# Designing a minibinder for an archaeal CN hydrolase domain

The target is a CN hydrolase domain-containing protein from Candidatus Bathyarchaeota, and the sequence may represent just one of its domains.

Target sequence: MTRRWQGKSMQVSLIHMQISESPDKNLKTAEQMLYKAADLGSKFICLPEYFAFPASVEDNEQIEDIAEQTHQPAVKLLKRVSKDIDAYVVGGTVFEKFRGRYYNTCLFLKSGKVLGKFRKMHLTDWEKKVGLQVGSTFKIFETEFCRAGILICADVFYPRTVRRLASLGAEVVFLPVSASRTHPHVQGHPLTTKRAENNKVFILKNGNTRSNSRGGNSAIISPWGILNQAKDEMNTKIISADLDITKLRKHRQASK

Starting minibinder, 63 residues: MKFDSIKELLDFAKTGLFTEDDIENFVQDLIANYKKEKGGDLQSPEFTKHFMELMNYIDKKFA

Predicted starting complex, target first:
């Protein structure tokens, strides 16, 4: 017997994470912030795209060493933290090696287990150049709180991605991102607010920041506007909001 | 695919004679031409206007 969530709302958190050149430091930061967000009462906690990589990762012409150095430590950390906390972990992204090919992959975890994953479907020029392969499958993650989906960064440019997740029943779309604050989809979030409104979903855009630049403006976006955002924050910060899933479901019903 | 100006890019996007494979290149080309034509202030309301015009053409094609 599965109980429906009966609270007014549920807390979600984005780890708006300052990325260093040290993968070990990035893993320690992610661990600390995951525990802190869980202590705030968050039921879903998200990390950025590339969260374990050196800040300079895109300067590389080859990714095999970085992928091998970071993947297993990141997965081990994510499993360990998810075992200790009472929250779903949306594990940012790492480069997954599978049958000789590399993917930009986000894991979805609870209670020490990987419940599923999503592979980025639309690659940037750098990701194509270093030989990443595209994913081909949309995923819905059923939880006691909501139905969740995952997209990664540039996937959101393609209107069919959010539309397909919404048609499959997603209510909350997690969107790990690694983009500068000057990239057009992070400035005021004009595209992601359009996607959230048109498809009647929450979009949780989890950007990062760098020590020598302004951050990527992580944002929690509802069909009715931005609930919270990092703006120009350059330091690691938890961005949280309460999502009113009941309001979303009523909104979808009223539009039928 | 590269365009010599913001106008050429947006005029082409309006035609709908592209595929999903062109979308990332359109975004990168918009940024490059904006730097060339407008001095590179990507935080300006004008840049946001052009970005959303491009996205609206894309959305119209793949609605």
């Amino acid at each position: 017997m599965t109980r429906r969530w009966q609270g007014k709302s549920m807390q979600v958190s984005l780890i708006h994470m300052q990325i260093s050149e040290s993968p070990d430091k990035n893993l320690k930061t992610a661990e600390q912030m995951l525990y802190k967000a869980a202590d705030l009462g968050s039921k879903f906690i998200c990390l950025p795209e590339y969260f374990a990589f050196p800040a300079s990762v895109e300067d590389n012409e080859q990714i095999e060493d970085i992928a091998e150095q970071t993947h297993q430590p990141a997965v081990k950390l994510l499993k360990r933290v998810s075992k200790d906390i009472d929250a779903y972990v949306v594990g940012g992204t790492v480069f997954e090696k599978f049958r000789g090919r590399y993917y930009n992959t986000c894991l979805f975890l609870k209670s020490g287990k990987v419940l599923g994953k999503f592979r980025k479907m639309h690659l940037t020029d750098w990701e194509k150049k270093v030989g990443l392969q595209v994913g081909s499958t949309f995923k819905i993650f059923e939880t006691e709180f909501c139905r969740a989906g995952i997209l990664i960064c540039a996937d959101v440019f393609y209107p069919r991605t959010v539309r397909r997740l919404a048609s499959l029943g997603a209510e909350v779309v997690f969107l790990p991102v690694s983009a500068s604050r000057t990239h057009p989809h992070v400035q005021g979030h004009p595209l992601t607010t359009k996607r959230a409104e048109n498809n009647k979903v929450f979009i949780l855009k989890n950007g990062n920041t760098r020590s020598n630049s302004r951050g990527g403006n992580s944002a929690i976006i509802s069909p009715w506007g931005i609930l919270n955002q990092a703006k120009d924050e350059m330091n690691t910060k938890i961005i949280s909001a309460d999502l009113d899933i009941t309001k979303l479901r009523k909104h979808r019903q009223a539009s039928k | 695919m590269k365009f010599d100006s913001i106008k050429e890019l947006l005029d082409f996007a309006k035609t709908g004679l592209f595929t999903e494979d062109d979308i990332e290149n359109f975004v990168q080309d918009l940024i490059a031409n904006y730097k060339k034509e407008k001095g590179g202030d990507l935080q300006s309301p004008e840049f946001t206007k052009h970005f959303m015009e491009l996205m609206n053409y894309i959305d119209k094609k793949f609605a």

The site spans helices and loops, combining nonpolar target residues (F157, P184, V186, L191) with basic ones (R160, R163, K194, R195). Every structure and outcome here is a computed prediction, untested by experiment.

Each design is built on and compared with the template, meaning the best binder so far. Substitutions always refer to the binder.

## Design 1

Problem: In binder helix 2, E24 rests against target T124; in helix 3, M55 touches target L191. Do E24V and M55H weaken the predicted interaction?

Solution: Yes, greatly. No reliable binding pose emerges. Polar histidine may suit L191 poorly, but either substitution could be responsible.

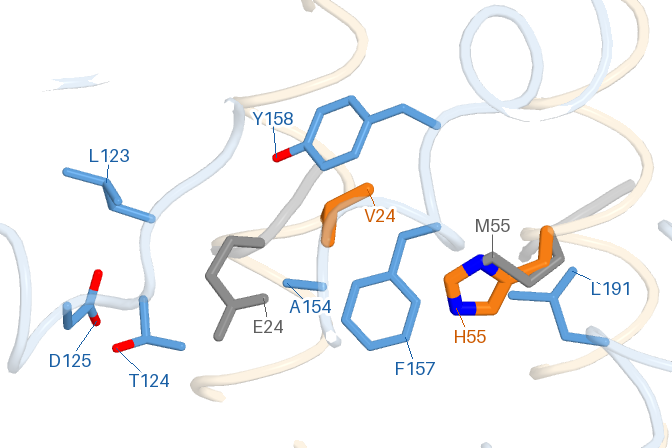
E24V and M55H overlaid on the template's pose near target T124 and L191, with old side chains gray, new ones orange and target residues blue. Only one of the repeated predictions is pictured each time, with dashes for its possible hydrogen bonds; some don't hold up in repeat predictions, and the text doesn't count them.

## Design 2

Problem: Is M55F alone, at the position touching target L191, likely to hurt the interaction?

Solution: No, it is predicted to help. F55 keeps L191 and adds target F157, so the broad ring probably fills this hydrophobic patch better. Elsewhere, binder F51 gains target V186, and binder Q28 hydrogen-bonds to the backbone of target T182. This becomes the template.

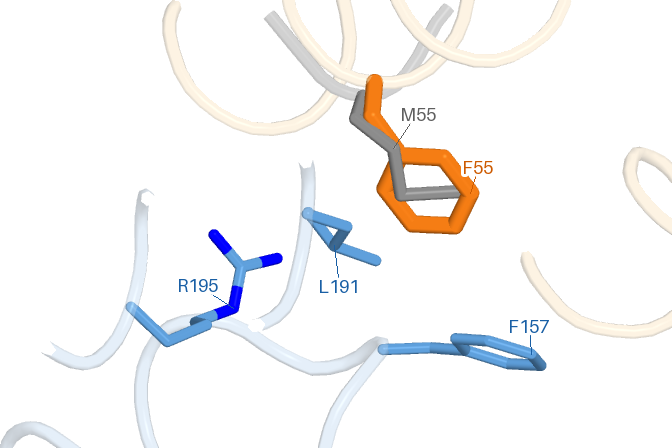
M55F beside target F157, L191 and R195.

## Design 3

Problem: Binder E24 now only grazes the target around T124 and F157, while E53 in helix 3 has no stable contact. Would you expect E24L with E53Q to loosen the binder's hold?

Solution: Yes, the modelled hold loosens sharply. The pose shifts, L24 meets target Y158, and binder E20 loses its salt bridge to target R160. The contacts do not reveal which substitution drives the shift.

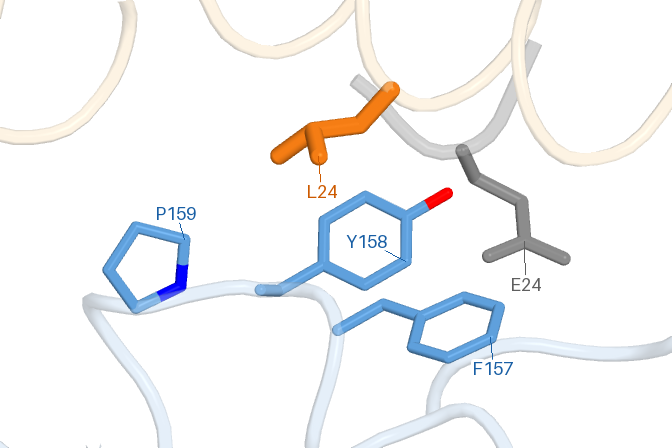
E24L near target F157, Y158 and P159, with the template overlaid on the new pose.

## Design 4

Problem: In helix 3, F47 lies against target P184 and V186, and F62 has a backbone hydrogen bond with target R163. What do F47M and F62L do to the strength of the complex?

Solution: Nothing notable is predicted. M47 keeps only P184, and L62 just brushes target P159 and R163. New contacts from binder I31, L42 and Q43 may offset the losses. The template stays.

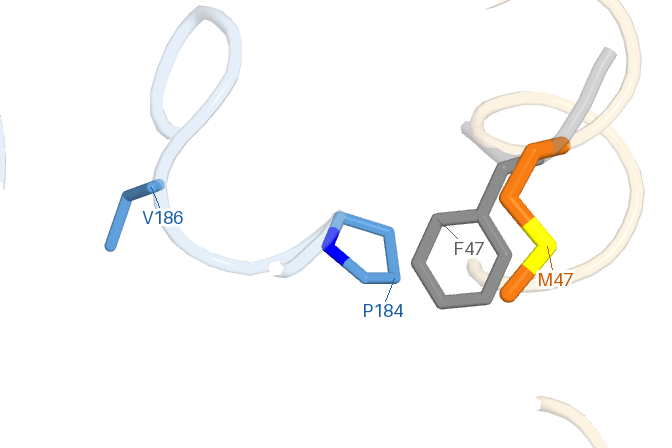
F47M beside target P184 and V186.

## Design 5

Problem: Binder E20 pairs with target R160, Q28 bonds to target T182, F55 covers target F157 and L191, and F62 bonds to target R163. After E20Q, Q28T, F55R and F62S, does the binder bind more or less avidly?

Solution: Far less avidly, the prediction suggests, with no dependable pose. Removing a salt bridge and putting charge on a hydrophobic patch are plausible causes, though neither is isolated.

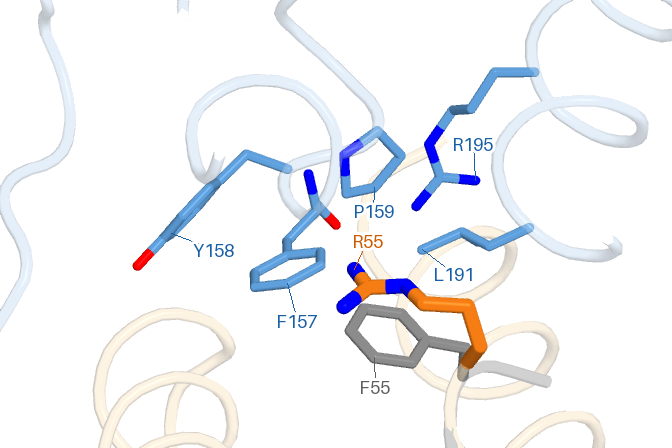
F55R overlaid on the template's pose near target F157, L191 and R195.

## Design 6

Problem: F51, in binder helix 3, sits against target V186 and L191. Would F51I disrupt binding?

Solution: Yes, predicted binding suffers. I51 only skims V186 and no longer reaches L191, and the hydrogen bond from binder Q28 disappears. Isoleucine is hydrophobic but probably too short to span both target residues.

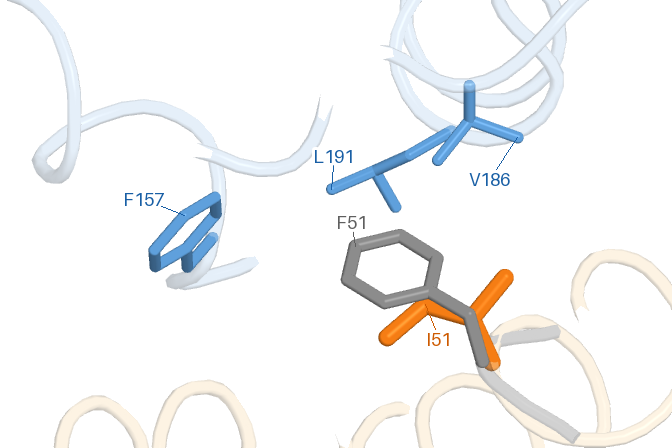
F51I near target F157, V186 and L191.

## Design 7

Problem: D59, in binder helix 3, forms salt bridges with target K194 and R195. Does D59G weaken the predicted interaction?

Solution: Yes, severely, and the binder finds no convincing pose. Glycine removes the carboxylate that pairs with both positive charges and may also destabilize the helix.

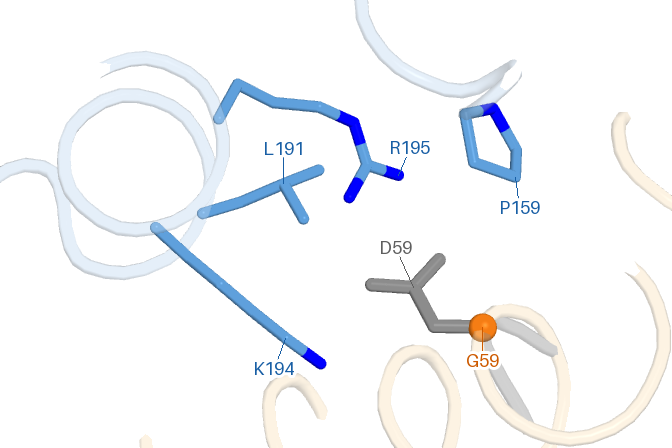
D59G overlaid on the template's pose near target K194 and R195.

## Design 8

Problem: Binder F47, F51 and F55 cover target P184, V186, L191 and F157, while D59 pairs with target K194 and R195. Are F47L, F51A, F55G and D59N together likely to hurt the interaction?

Solution: Yes, they are predicted to hurt it badly, leaving no trustworthy pose. Helix 3 loses three rings and a charge at once, so the damage cannot be assigned to one position.

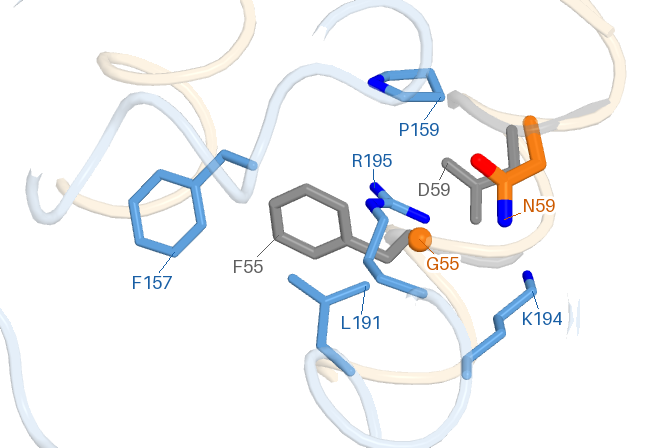
D59N and F55G overlaid on the template's pose near target F157, L191, K194 and R195.

## Design 9

Problem: Binder F51 contacts target V186 and L191. Would you expect F51M to loosen the hold?

Solution: Yes, it loosens in the model. M51 touches target P184 in place of those two residues, and binder Q28 again loses its hydrogen bond. Since isoleucine also falls short, this spot seems to prefer a broad, flat ring.

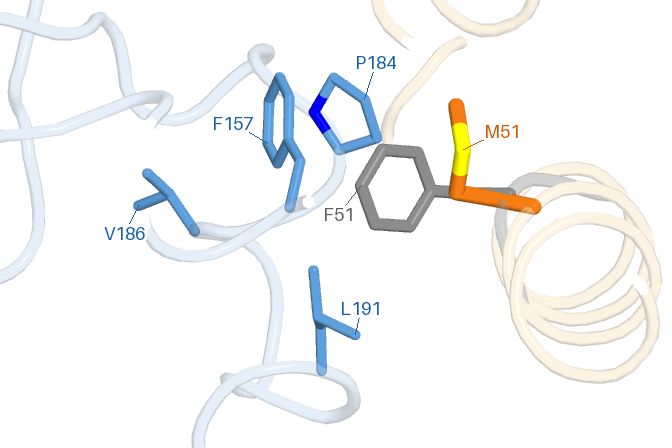
F51M near target P184, V186 and L191.

## Design 10

Problem: Binder F55 lies across target F157 and L191. What does F55L do to the strength of the complex?

Solution: It weakens the modelled complex substantially. L55 keeps L191 but loses F157, and binder M52 slips off L191. New contacts from binder I23 and I58 do not compensate. Like the original methionine, leucine misses F157, suggesting that phenylalanine's advantage lies in reaching both residues.

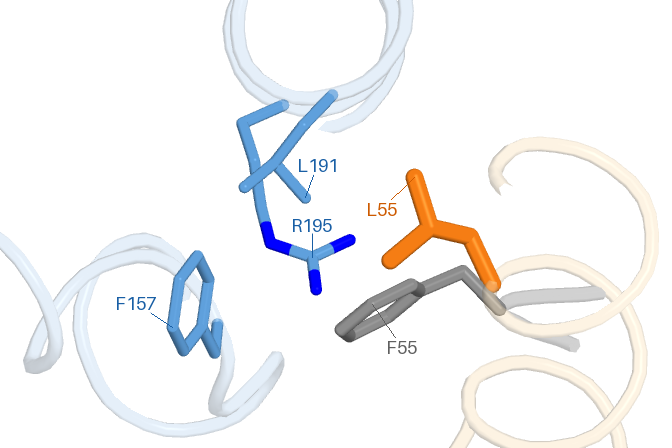
F55L near target F157, L191 and R195.

## Design 11

Problem: Binder Q28 and loop residue Q43 hydrogen-bond to the target backbone at T182 and H185, respectively. F51 touches target V186 and L191, and D59 pairs with target K194 and R195. After Q28L, Q43M, F51R and D59L, is binding more or less avid?

Solution: Much less avid, by prediction, and no pose is well supported. Three polar side chains turn nonpolar while a hydrophobic one becomes charged, so several mismatches may contribute.

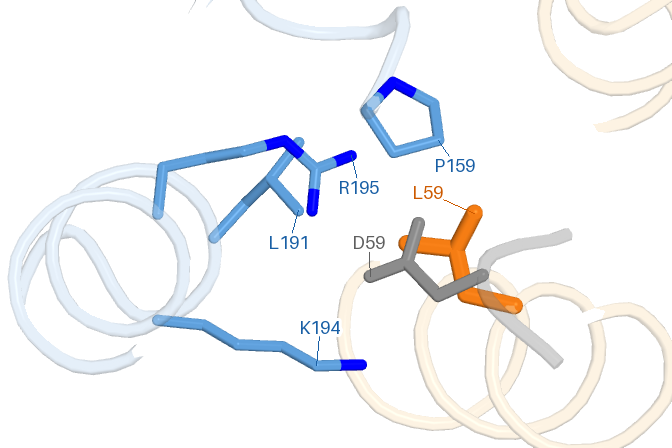
D59L overlaid on the template's pose near target K194 and R195.

## Design 12

Problem: Binder E24 lies loosely near target T124, A154 and F157, and P45 in helix 3 has no stable contact. Would E24L with P45K disrupt binding?

Solution: No, the pair enhances predicted binding and enters the template. L24 settles against all three target residues, plausibly suiting this largely nonpolar spot better than a charge. K45 makes no lasting contact, though removing proline could steady its helix. Because E24L also appears in the much poorer design 3, it cannot take the credit alone. Binder Q28 loses its hydrogen bond, which therefore looks dispensable.

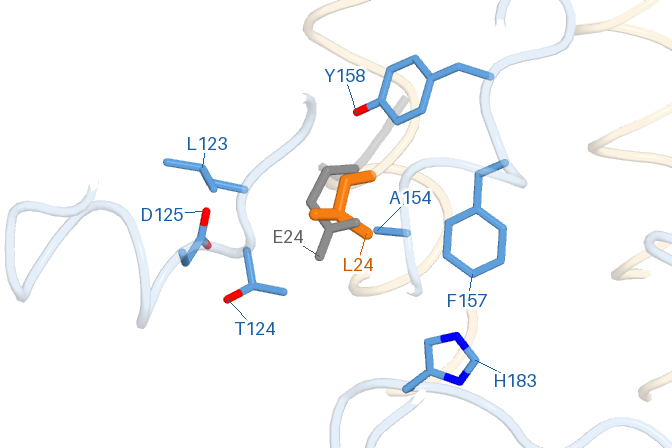
E24L among target T124, D125, A154, F157 and Y158.

## Design 13

Problem: D11, in binder helix 1, has no persistent target contact. Does D11E weaken the predicted interaction?

Solution: No, it is essentially unaffected. E11 keeps the same charge and also stays clear of the target. Binder I58 gains a contact with target P159 without evident benefit, and the template stays.

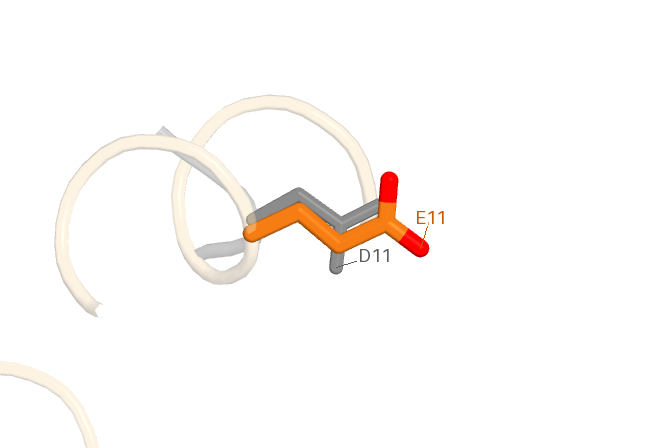
D11E, with no target residue close enough to be drawn.

## Design 14

Problem: Binder D11 in helix 1 and D29 and Y34 in helix 2 lack stable contacts, whereas F51 touches target V186 and L191. Are D11E, D29Q, Y34H and F51Y together likely to hurt the interaction?

Solution: No, they are expected to help, and all four enter the template. Y51 keeps an aromatic ring against V186 and L191, and binder Q43 gains packing against target H185. The other three substitutions make no steady contact. D11E alone is neutral, but the source of the gain remains unclear.

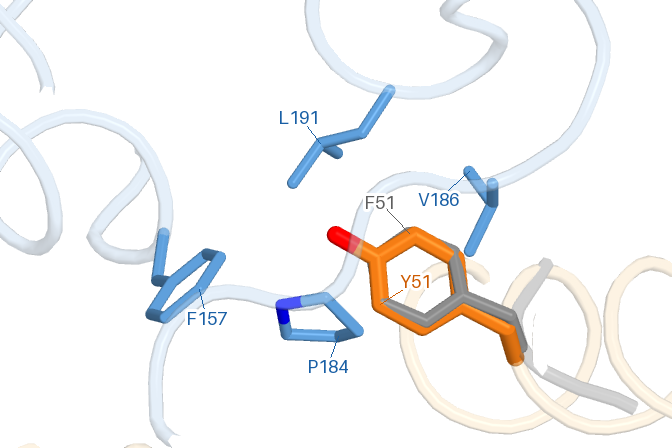
F51Y near target F157, P184, V186 and L191.

## Design 15

Problem: F62, near the binder's C-terminus, has a backbone hydrogen bond with target R163. Would you expect F62R to loosen the hold?

Solution: Yes, the computed hold loosens drastically, with no reliable pose. A backbone bond needs no particular side chain, so repulsion from target R163 and nearby arginines is a likelier explanation. That fits the tolerance of uncharged leucine in design 4.

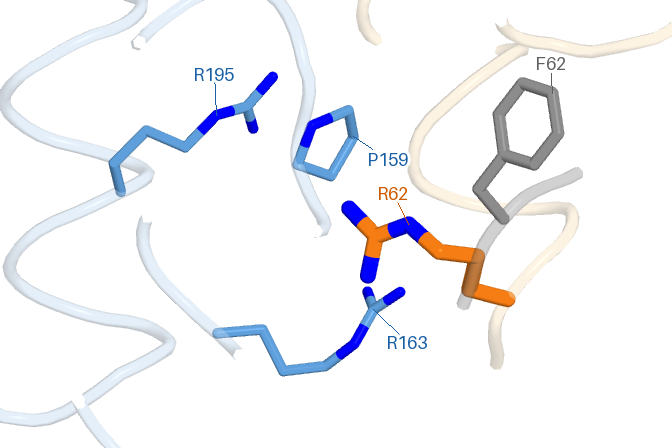
F62R near target P159, R163 and R195.

## Design 16

Problem: In helix 3, N56 hydrogen-bonds to target K194, and D59 pairs with target K194 and R195. What do N56D and D59L do to the strength of the complex?

Solution: They are predicted to weaken it greatly. The pose shifts, D56 finds no stable partner, and L59 rests on target P190 and K194 without salt bridges. An acid one helical turn away apparently cannot stand in for D59.

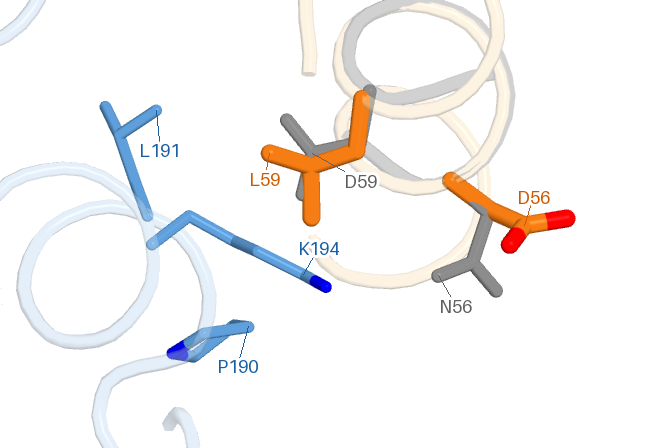
D59L and N56D near target P190, L191 and K194, with the template overlaid on the new pose.

## Design 17

Problem: Binder E20 pairs with target R160, and D59 with target K194 and R195. Binder I58 and the terminal A63 only graze target P159 and R163, respectively. After E20V, I58V, D59Q and A63E, is binding more or less avid?

Solution: Far less avid in the model, and the binder adopts a different pose. V20 has no steady contact, V58 meets target H183, Q59 hydrogen-bonds to target E58, and E63 pairs with target R181. Losing both acidic anchors may explain the move.

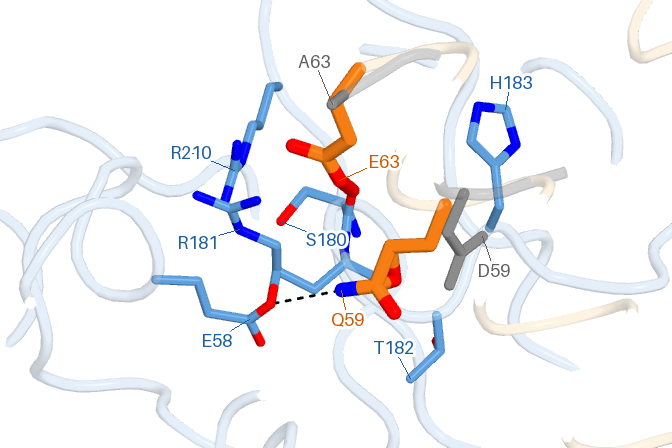
D59Q and A63E near target E58, R181 and H183, with the template overlaid on the new pose.

## Design 18

Problem: Binder I58 brushes target P159, and F62 has its backbone bond with target R163. Would I58V with F62V disrupt binding?

Solution: Yes, predicted binding declines. V58 loses touch with the target, while V62 lies against target P159 and R160, its backbone bond switching to R160. Two small, β-branched valines may fit this helix end less well, though their effects are not separated.

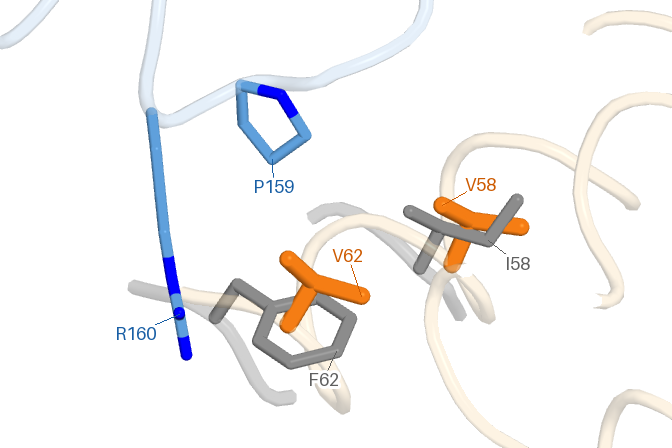
F62V and I58V near target P159 and R160.

## What the target wants from a binder

Design 14 is the best overall, with predicted binding far better than the starting binder's. It carries D11E, E24L, D29Q, Y34H, P45K, F51Y and M55F.

Final sequence: MKFDSIKELLEFAKTGLFTEDDILNFVQQLIANHKKEKGGDLQSKEFTKHYMELFNYIDKKFA

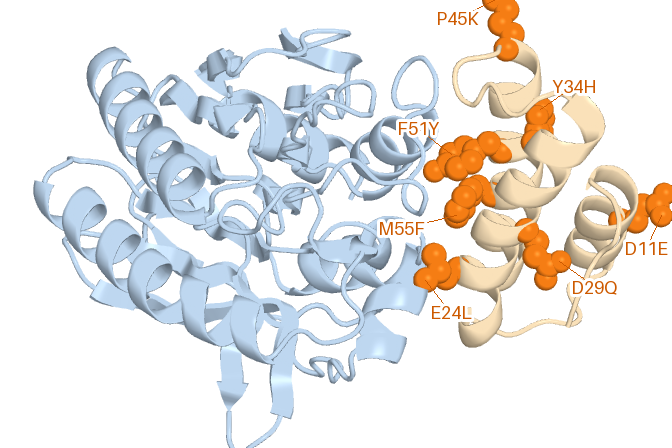
The final complex, with the target pale blue, the binder pale orange and side chains that differ from the start as orange spheres.

The predictions favor aromatic rings at binder positions 51 and 55: phenylalanine or tyrosine at 51 against target V186 and L191, and phenylalanine at 55 across target F157 and L191. Binder I23, L24, V27, I31, F47 and M52 extend this nonpolar face, although the benefit of L24 is never isolated.

They also favor acids facing the target's basic residues. Binder D59 pairs with target K194 and R195, supported by a hydrogen bond from binder N56, and every design replacing D59 fares far worse. Binder E20 pairs with target R160, though it is only ever changed in combination.

The models argue against non-aromatic side chains at 51 or 55, against removing the charge at 59, and against arginine at 62, where phenylalanine remains the best-supported choice.